The starting design is an antibody Fv directed at a glutaredoxin from Alteromonadales.

Target sequence: MDIMSEIEEHINNNAVIIFMKGTPEQPRCGFSATAVKALIACGETFSFIDILANPEIRAALPAYGDWPTFPQVWANGELIGGGDIVNELNQSGELKEIILEALKSAQIKNVLVDPAQIKQ

Starting design: VH: DVQLVESGGGLVQPGGSRKLSCAASGFTFSNHGMHWVRQAPEKGLEWVAYIKHVLAKKYYADTVKGRFTISRDNPKNTLFLQMTSLRSEDTAMYYCAREERNRKYFIDVLAVWGAGTTVTVSS VL: DIQLTQSPASLAVSLGQRVTISCRASESVGRYGRYYLQWYQQKPGQPPKLLIYAASNLESGVPARFSGSGSGTDFSLNIHPVEEDDIAMYFCQQHSKYPLTFGGGTKLEIK

All structures and binding outcomes here are computed predictions, untested by experiment. Numbering is sequential along each chain and follows no antibody scheme.

Three loops meet the target. In CDR-H2, heavy-chain H53 hydrogen-bonds to the backbone of target A63, while V54, L55 and K57 face the target helix bearing M4 and E8. In CDR-H3, heavy-chain R101, R103 and F106 span the target's W67 loop and I80 strand. In CDR-L1, light-chain R31, Y32 and R34 gather around target E78 and I80. Each variant is made from, and compared with, the best design so far, called the parent sequence.

## Heavy-chain V54G

Heavy-chain V54 rests against target M4 and Y64. With V54G, predicted binding worsens sharply. The variant cannot be placed reliably on the target, perhaps because glycine removes a hydrophobic contact and loosens the loop.

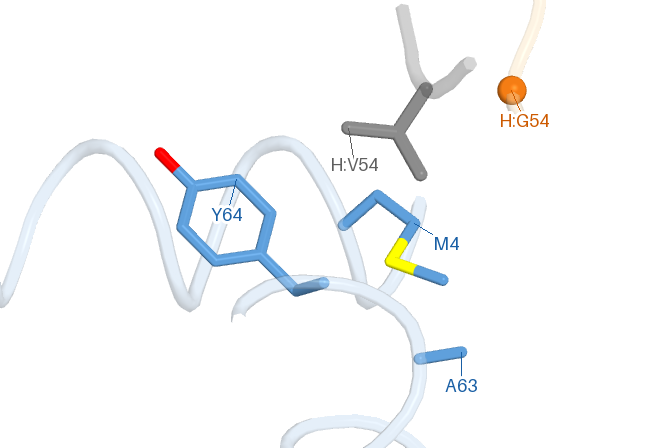
Heavy-chain V54G beside target M4, A63 and Y64, with the old side chain gray, the new one orange and target residues blue. These views use one predicted model apiece and draw its polar contacts as dashes; the discussion ignores those that don't recur across predictions.

## Heavy-chain F106N

Heavy-chain F106 lies against target W67, I80, G81 and I85. In the F106N variant, the modelled interaction is greatly strengthened, and the change is carried forward. Asparagine keeps the contact with target W67 and hydrogen-bonds to the backbone of L79 and I80. Its amide probably satisfies polar groups on the strand that a phenyl ring can only cover.

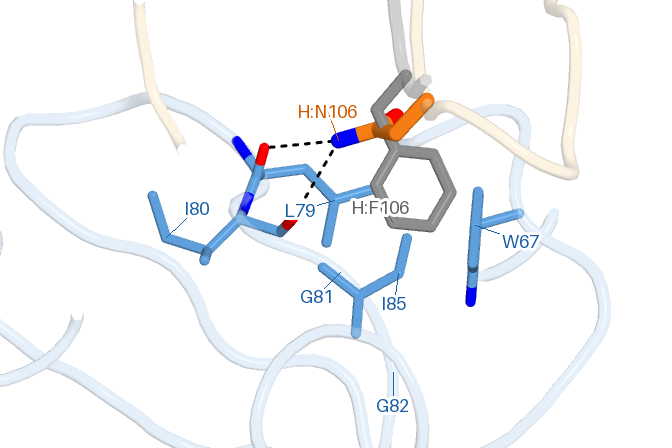
Heavy-chain F106N among target W67, L79, I80, G81 and I85.

## Heavy-chain K57R and R103S

Heavy-chain K57 forms a salt bridge with target E8, and heavy-chain R103 leans on target W67 and P68. The model suggests that K57R with R103S hinders recognition. Arginine preserves the bridge, but serine reaches only W67. The shorter side chain may be the cost, though neither change is tested alone.

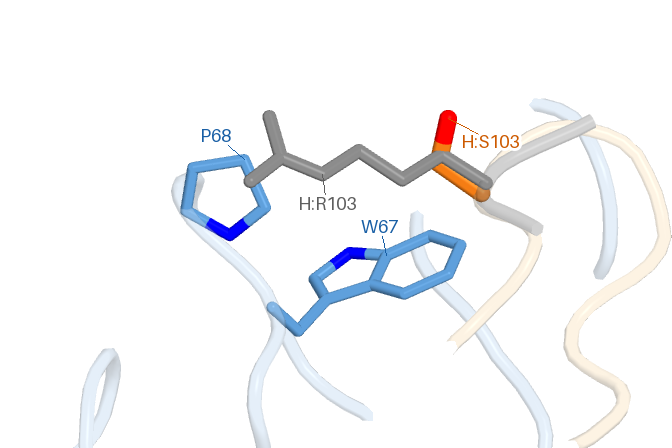
Heavy-chain R103S beside target W67 and P68.

## Light-chain R31S and G33E

Light-chain R31 pairs with target E78, while light-chain G33 grazes target L89 and E94. By the model's reckoning, this variant is a far weaker binder than the parent sequence. No dependable bound arrangement emerges. Removing a positive charge and adding a negative one probably both suit this acidic surface poorly.

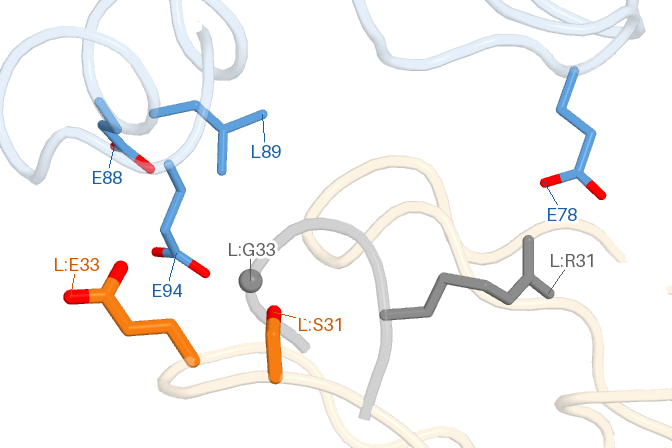
Light-chain R31S and G33E laid onto the parent sequence's pose, near target E78, E88, L89 and E94.

## Heavy-chain K104E and light-chain R31H

Heavy-chain K104 only brushes target I85, and light-chain R31 bridges to target E78. With both changed, predicted binding is judged worse. Glutamate stays at the margin of I85, and histidine loses the salt bridge. Either that loss or the more negative overall charge could be responsible.

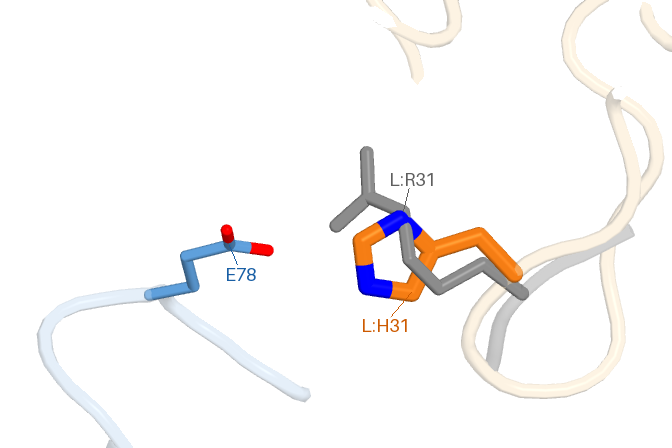
Light-chain R31H beside target E78.

## Light-chain R31K and R34G

Light-chain R31 pairs with target E78, and light-chain R34 hydrogen-bonds to the backbone of target I80. After these changes, the modelled interface is plausibly less stable. Lysine keeps the salt bridge, whereas glycine makes no lasting contact, so R34G is the likelier cause.

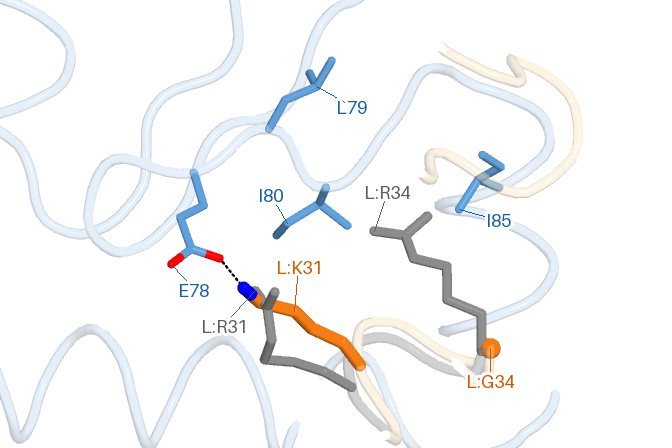
Light-chain R31K and R34G with target E78, L79, I80 and I85.

## Heavy-chain L55I and N106D

Heavy-chain L55 touches target M4, S5 and E8, while heavy-chain N106 meets target W67 and the L79 and I80 backbone. With L55I and N106D, predicted binding worsens greatly, and the variant's position becomes uncertain. Aspartate lacks asparagine's hydrogen-bond donor and may be repelled by backbone carbonyls. Isoleucine's different branching could also contribute.

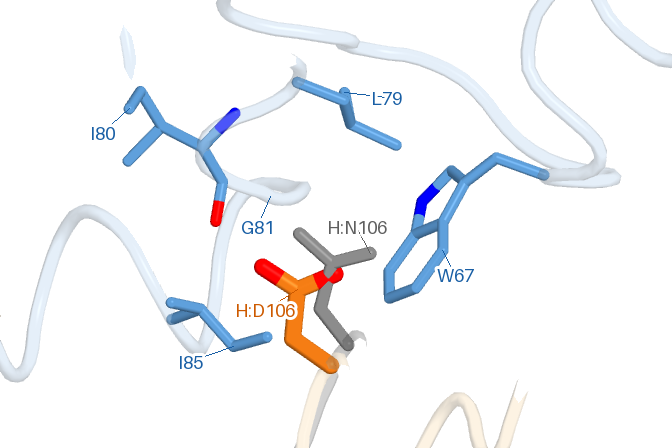
Heavy-chain N106D laid onto the parent sequence's pose, near target W67, L79 and I80.

## Heavy-chain K57H and light-chain G30R

Heavy-chain K57 bridges to target E8, and light-chain G30 has no consistent partner. In this variant, the predicted interaction is strengthened, and both changes enter the parent sequence. Histidine lies against E8 and hydrogen-bonds to it, while arginine forms a salt bridge with target E94. Engaging another acidic residue may explain the gain, but the two contributions are not separated.

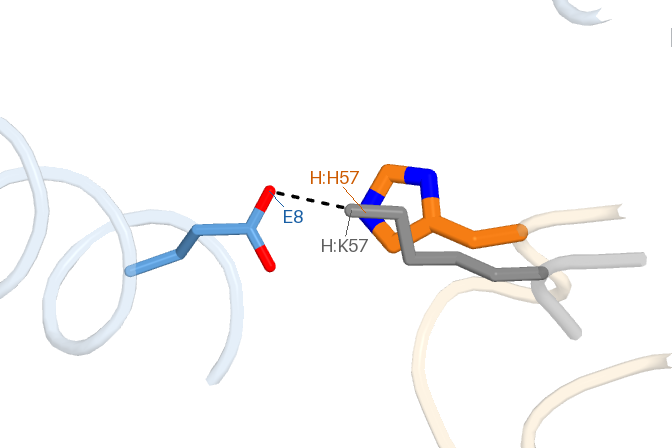
Heavy-chain K57H beside target E8.

## Heavy-chain H57K and light-chain R30Q

Heavy-chain H57 hydrogen-bonds to target E8, and light-chain R30 pairs with target E94. The model suggests that H57K with R30Q hinders recognition. Lysine restores the salt bridge to E8, but glutamine only skims E94. This fits a useful role for the E94 bridge, although both positions again change together.

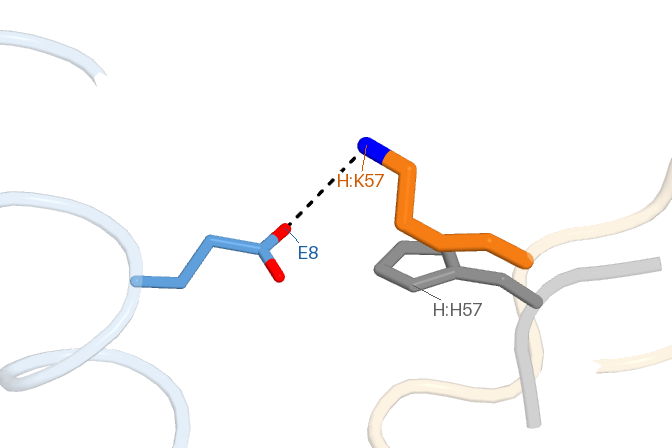
Heavy-chain H57K beside target E8.

## Heavy-chain L55T and R101N

Heavy-chain L55 touches target M4 and E8. Heavy-chain R101 hydrogen-bonds to the backbone of target G65 and lies along D66 and W67. By the model's reckoning, this variant binds far more weakly. Threonine contacts target E8 and Y64 but loses M4, and asparagine scarcely reaches the target loop. Both replacements may be too short for their sites.

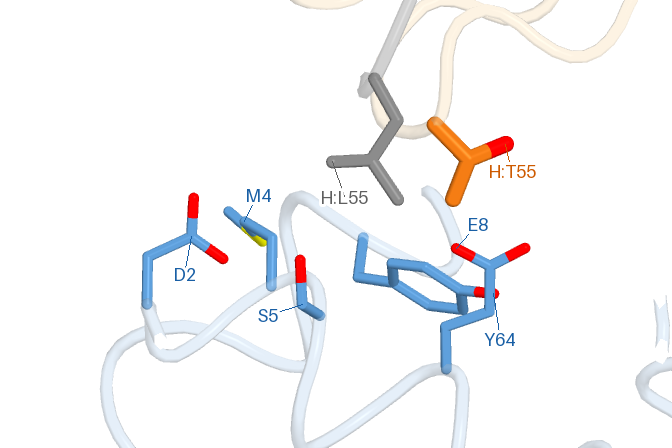
Heavy-chain L55T near target M4, S5, E8 and Y64.

## Light-chain R30K

Light-chain R30 forms the salt bridge with target E94. Predicted binding of the R30K variant is judged about equivalent, and the parent sequence keeps arginine. Lysine makes the same bridge, suggesting that charge matters more here than the shape of the charged group.

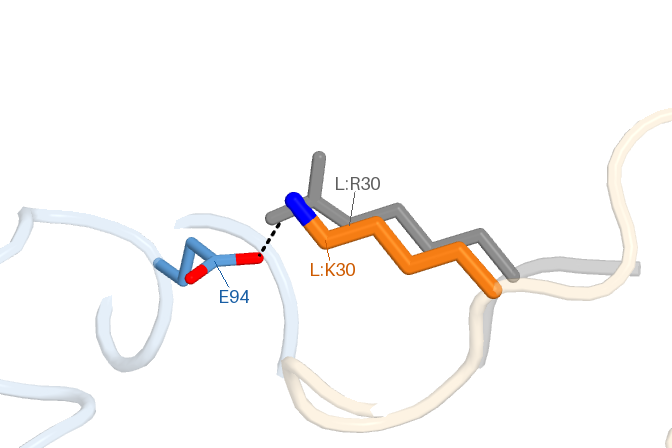
Light-chain R30K beside target E94.

## Heavy-chain I51V

Heavy-chain I51 makes no sustained contact with the target. After I51V, the modelled interface is plausibly as stable as before, and the change is not kept. Valine also stays out of contact, so the missing carbon probably matters little.

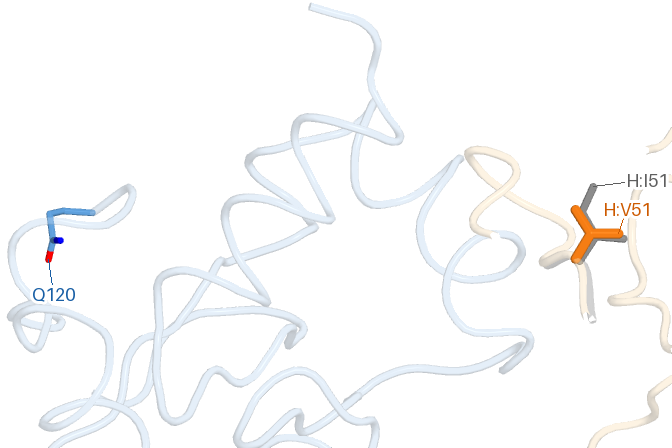
Heavy-chain I51V with target Q120.

## Heavy-chain K58T and N106F

Heavy-chain K58 has no regular target partner, while heavy-chain N106 touches target W67 and bonds to the L79 and I80 backbone. With K58T and N106F, predicted binding worsens. Threonine remains unengaged, and phenylalanine covers more of the target but forfeits the hydrogen bonds. Together with F106N, this suggests that polar pairing outweighs nonpolar coverage here.

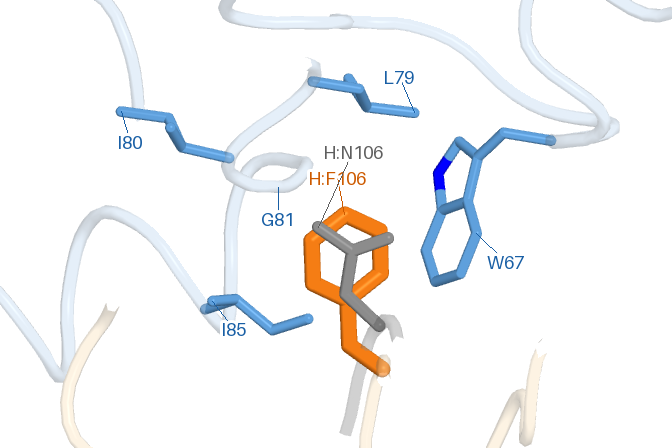
Heavy-chain N106F among target W67, L79, I80, G81 and I85.

## Heavy-chain L55V

Heavy-chain L55 sits against target M4 and E8. In the L55V variant, the computed interaction is weakened. Valine touches target M4 and Y64 but leaves E8, and heavy-chain H57 also loses its snug fit against that glutamate. Leucine's longer reach seems to seat this loop better on the helix.

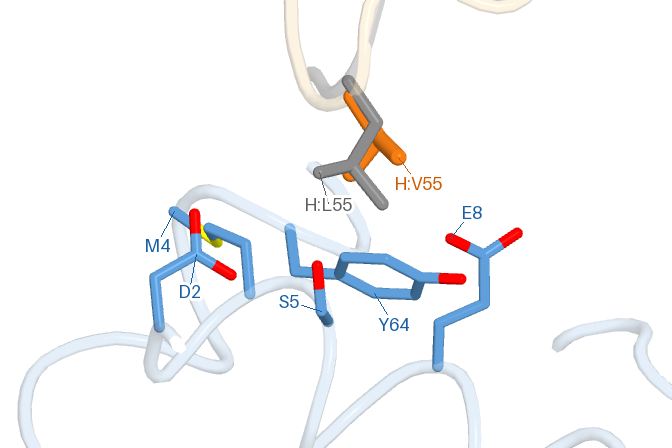
Heavy-chain L55V near target M4, S5, E8 and Y64.

## Heavy-chain R101Y and K104I

Heavy-chain R101 engages target G65, D66 and W67, whereas heavy-chain K104 merely grazes target I85. The model suggests that R101Y with K104I severely hinders recognition. No trustworthy pose is available to explain why. Losing arginine's backbone hydrogen bond is one possibility, and losing two positive charges is another.

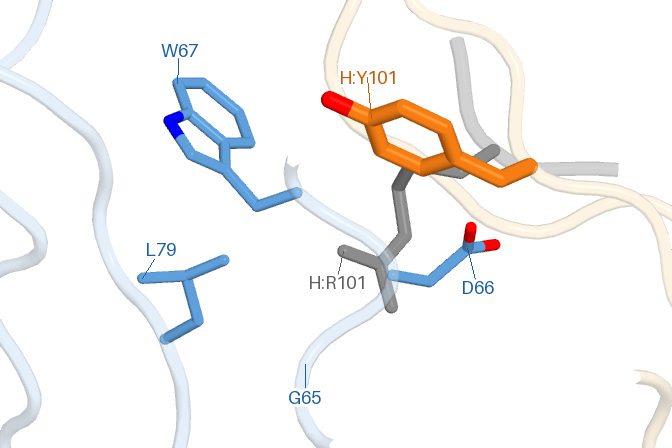
Heavy-chain R101Y with target G65, D66, W67 and L79.

## Heavy-chain Y105F

Heavy-chain Y105 makes only glancing contact with target I85. By the model's reckoning, Y105F binds about as well as the parent sequence, which stays unchanged. Phenylalanine is equally peripheral, so the hydroxyl appears dispensable.

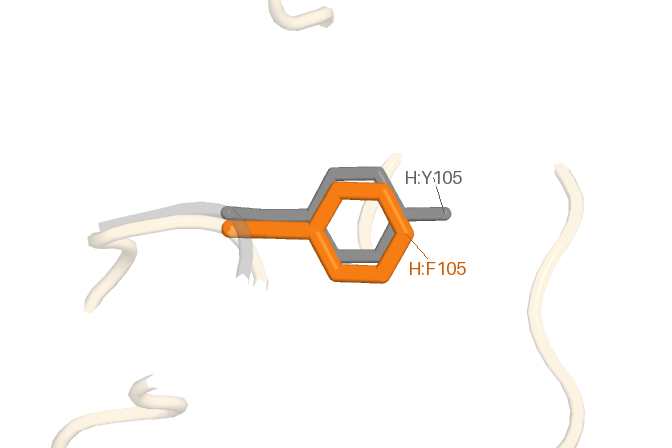
Heavy-chain Y105F, with no target residue near enough to draw.

## Light-chain R31K and Y32F

Light-chain R31 bridges to target E78. Light-chain Y32 hydrogen-bonds to the same glutamate and rests against it and target I80 and I98. Predicted binding of this variant is judged better, and both changes are kept. Lysine retains the bridge, while phenylalanine gives up the hydrogen bond and adds contact with target L79. The ring may settle better without its hydroxyl, though neither change is isolated.

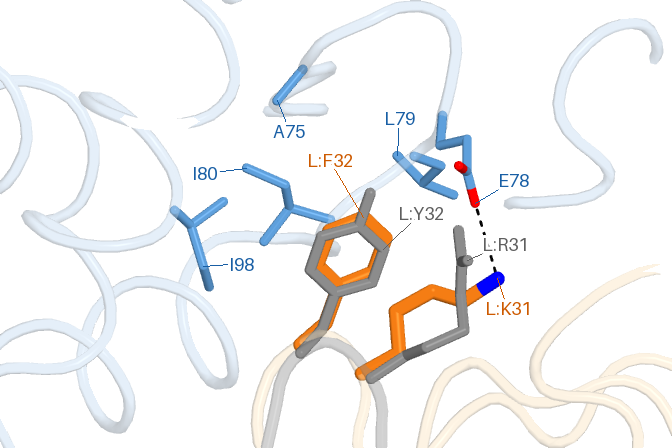
Light-chain Y32F and R31K among target E78, L79, I80 and I98.

## What this target wants

Best design overall: VH: DVQLVESGGGLVQPGGSRKLSCAASGFTFSNHGMHWVRQAPEKGLEWVAYIKHVLAHKYYADTVKGRFTISRDNPKNTLFLQMTSLRSEDTAMYYCAREERNRKYNIDVLAVWGAGTTVTVSS VL: DIQLTQSPASLAVSLGQRVTISCRASESVRKFGRYYLQWYQQKPGQPPKLLIYAASNLESGVPARFSGSGSGTDFSLNIHPVEEDDIAMYFCQQHSKYPLTFGGGTKLEIK

This design carries heavy-chain K57H and F106N with light-chain G30R, R31K and Y32F. Its interface is modelled with confidence, and its predicted binding is far better than that of the starting design.

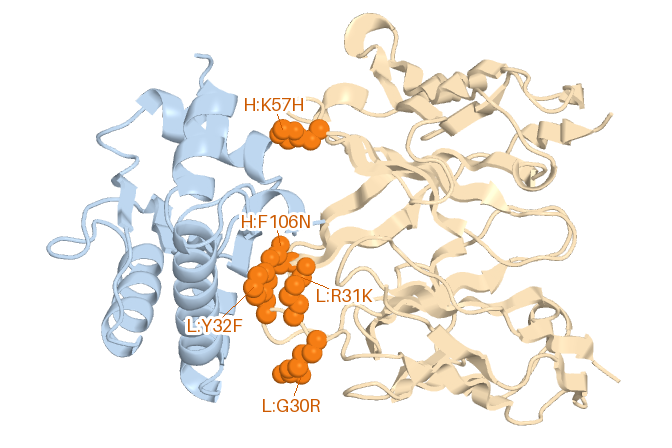
The whole final complex, with the target pale blue, the binder pale orange and side chains that differ from the start as orange spheres.

The predictions favor a neutral amide at heavy-chain position 106, hydrogen-bonded to the backbone of target L79 and I80. This is the only gain traced to a single change. Nonpolar side chains suit other sites: heavy-chain V54 and L55 against target M4, and light-chain F32 against target L79, I80 and I98.

They also favor long, positive side chains facing the target's acidic residues. Light-chain R30, K31 and R34 pair with target E94, E78 and E88 respectively, and lysine serves about equally well at position 30. Heavy-chain R101 and R103 hold the target loop from G65 to P68, while heavy-chain H53 and H57 hydrogen-bond to target A63 and E8.

The predictions disfavor shrinking heavy-chain V54 or L55 and placing phenylalanine at heavy-chain position 106. On the less direct evidence of paired changes, they also discourage shortening the contacting arginines or bringing negative charge to this already acidic surface.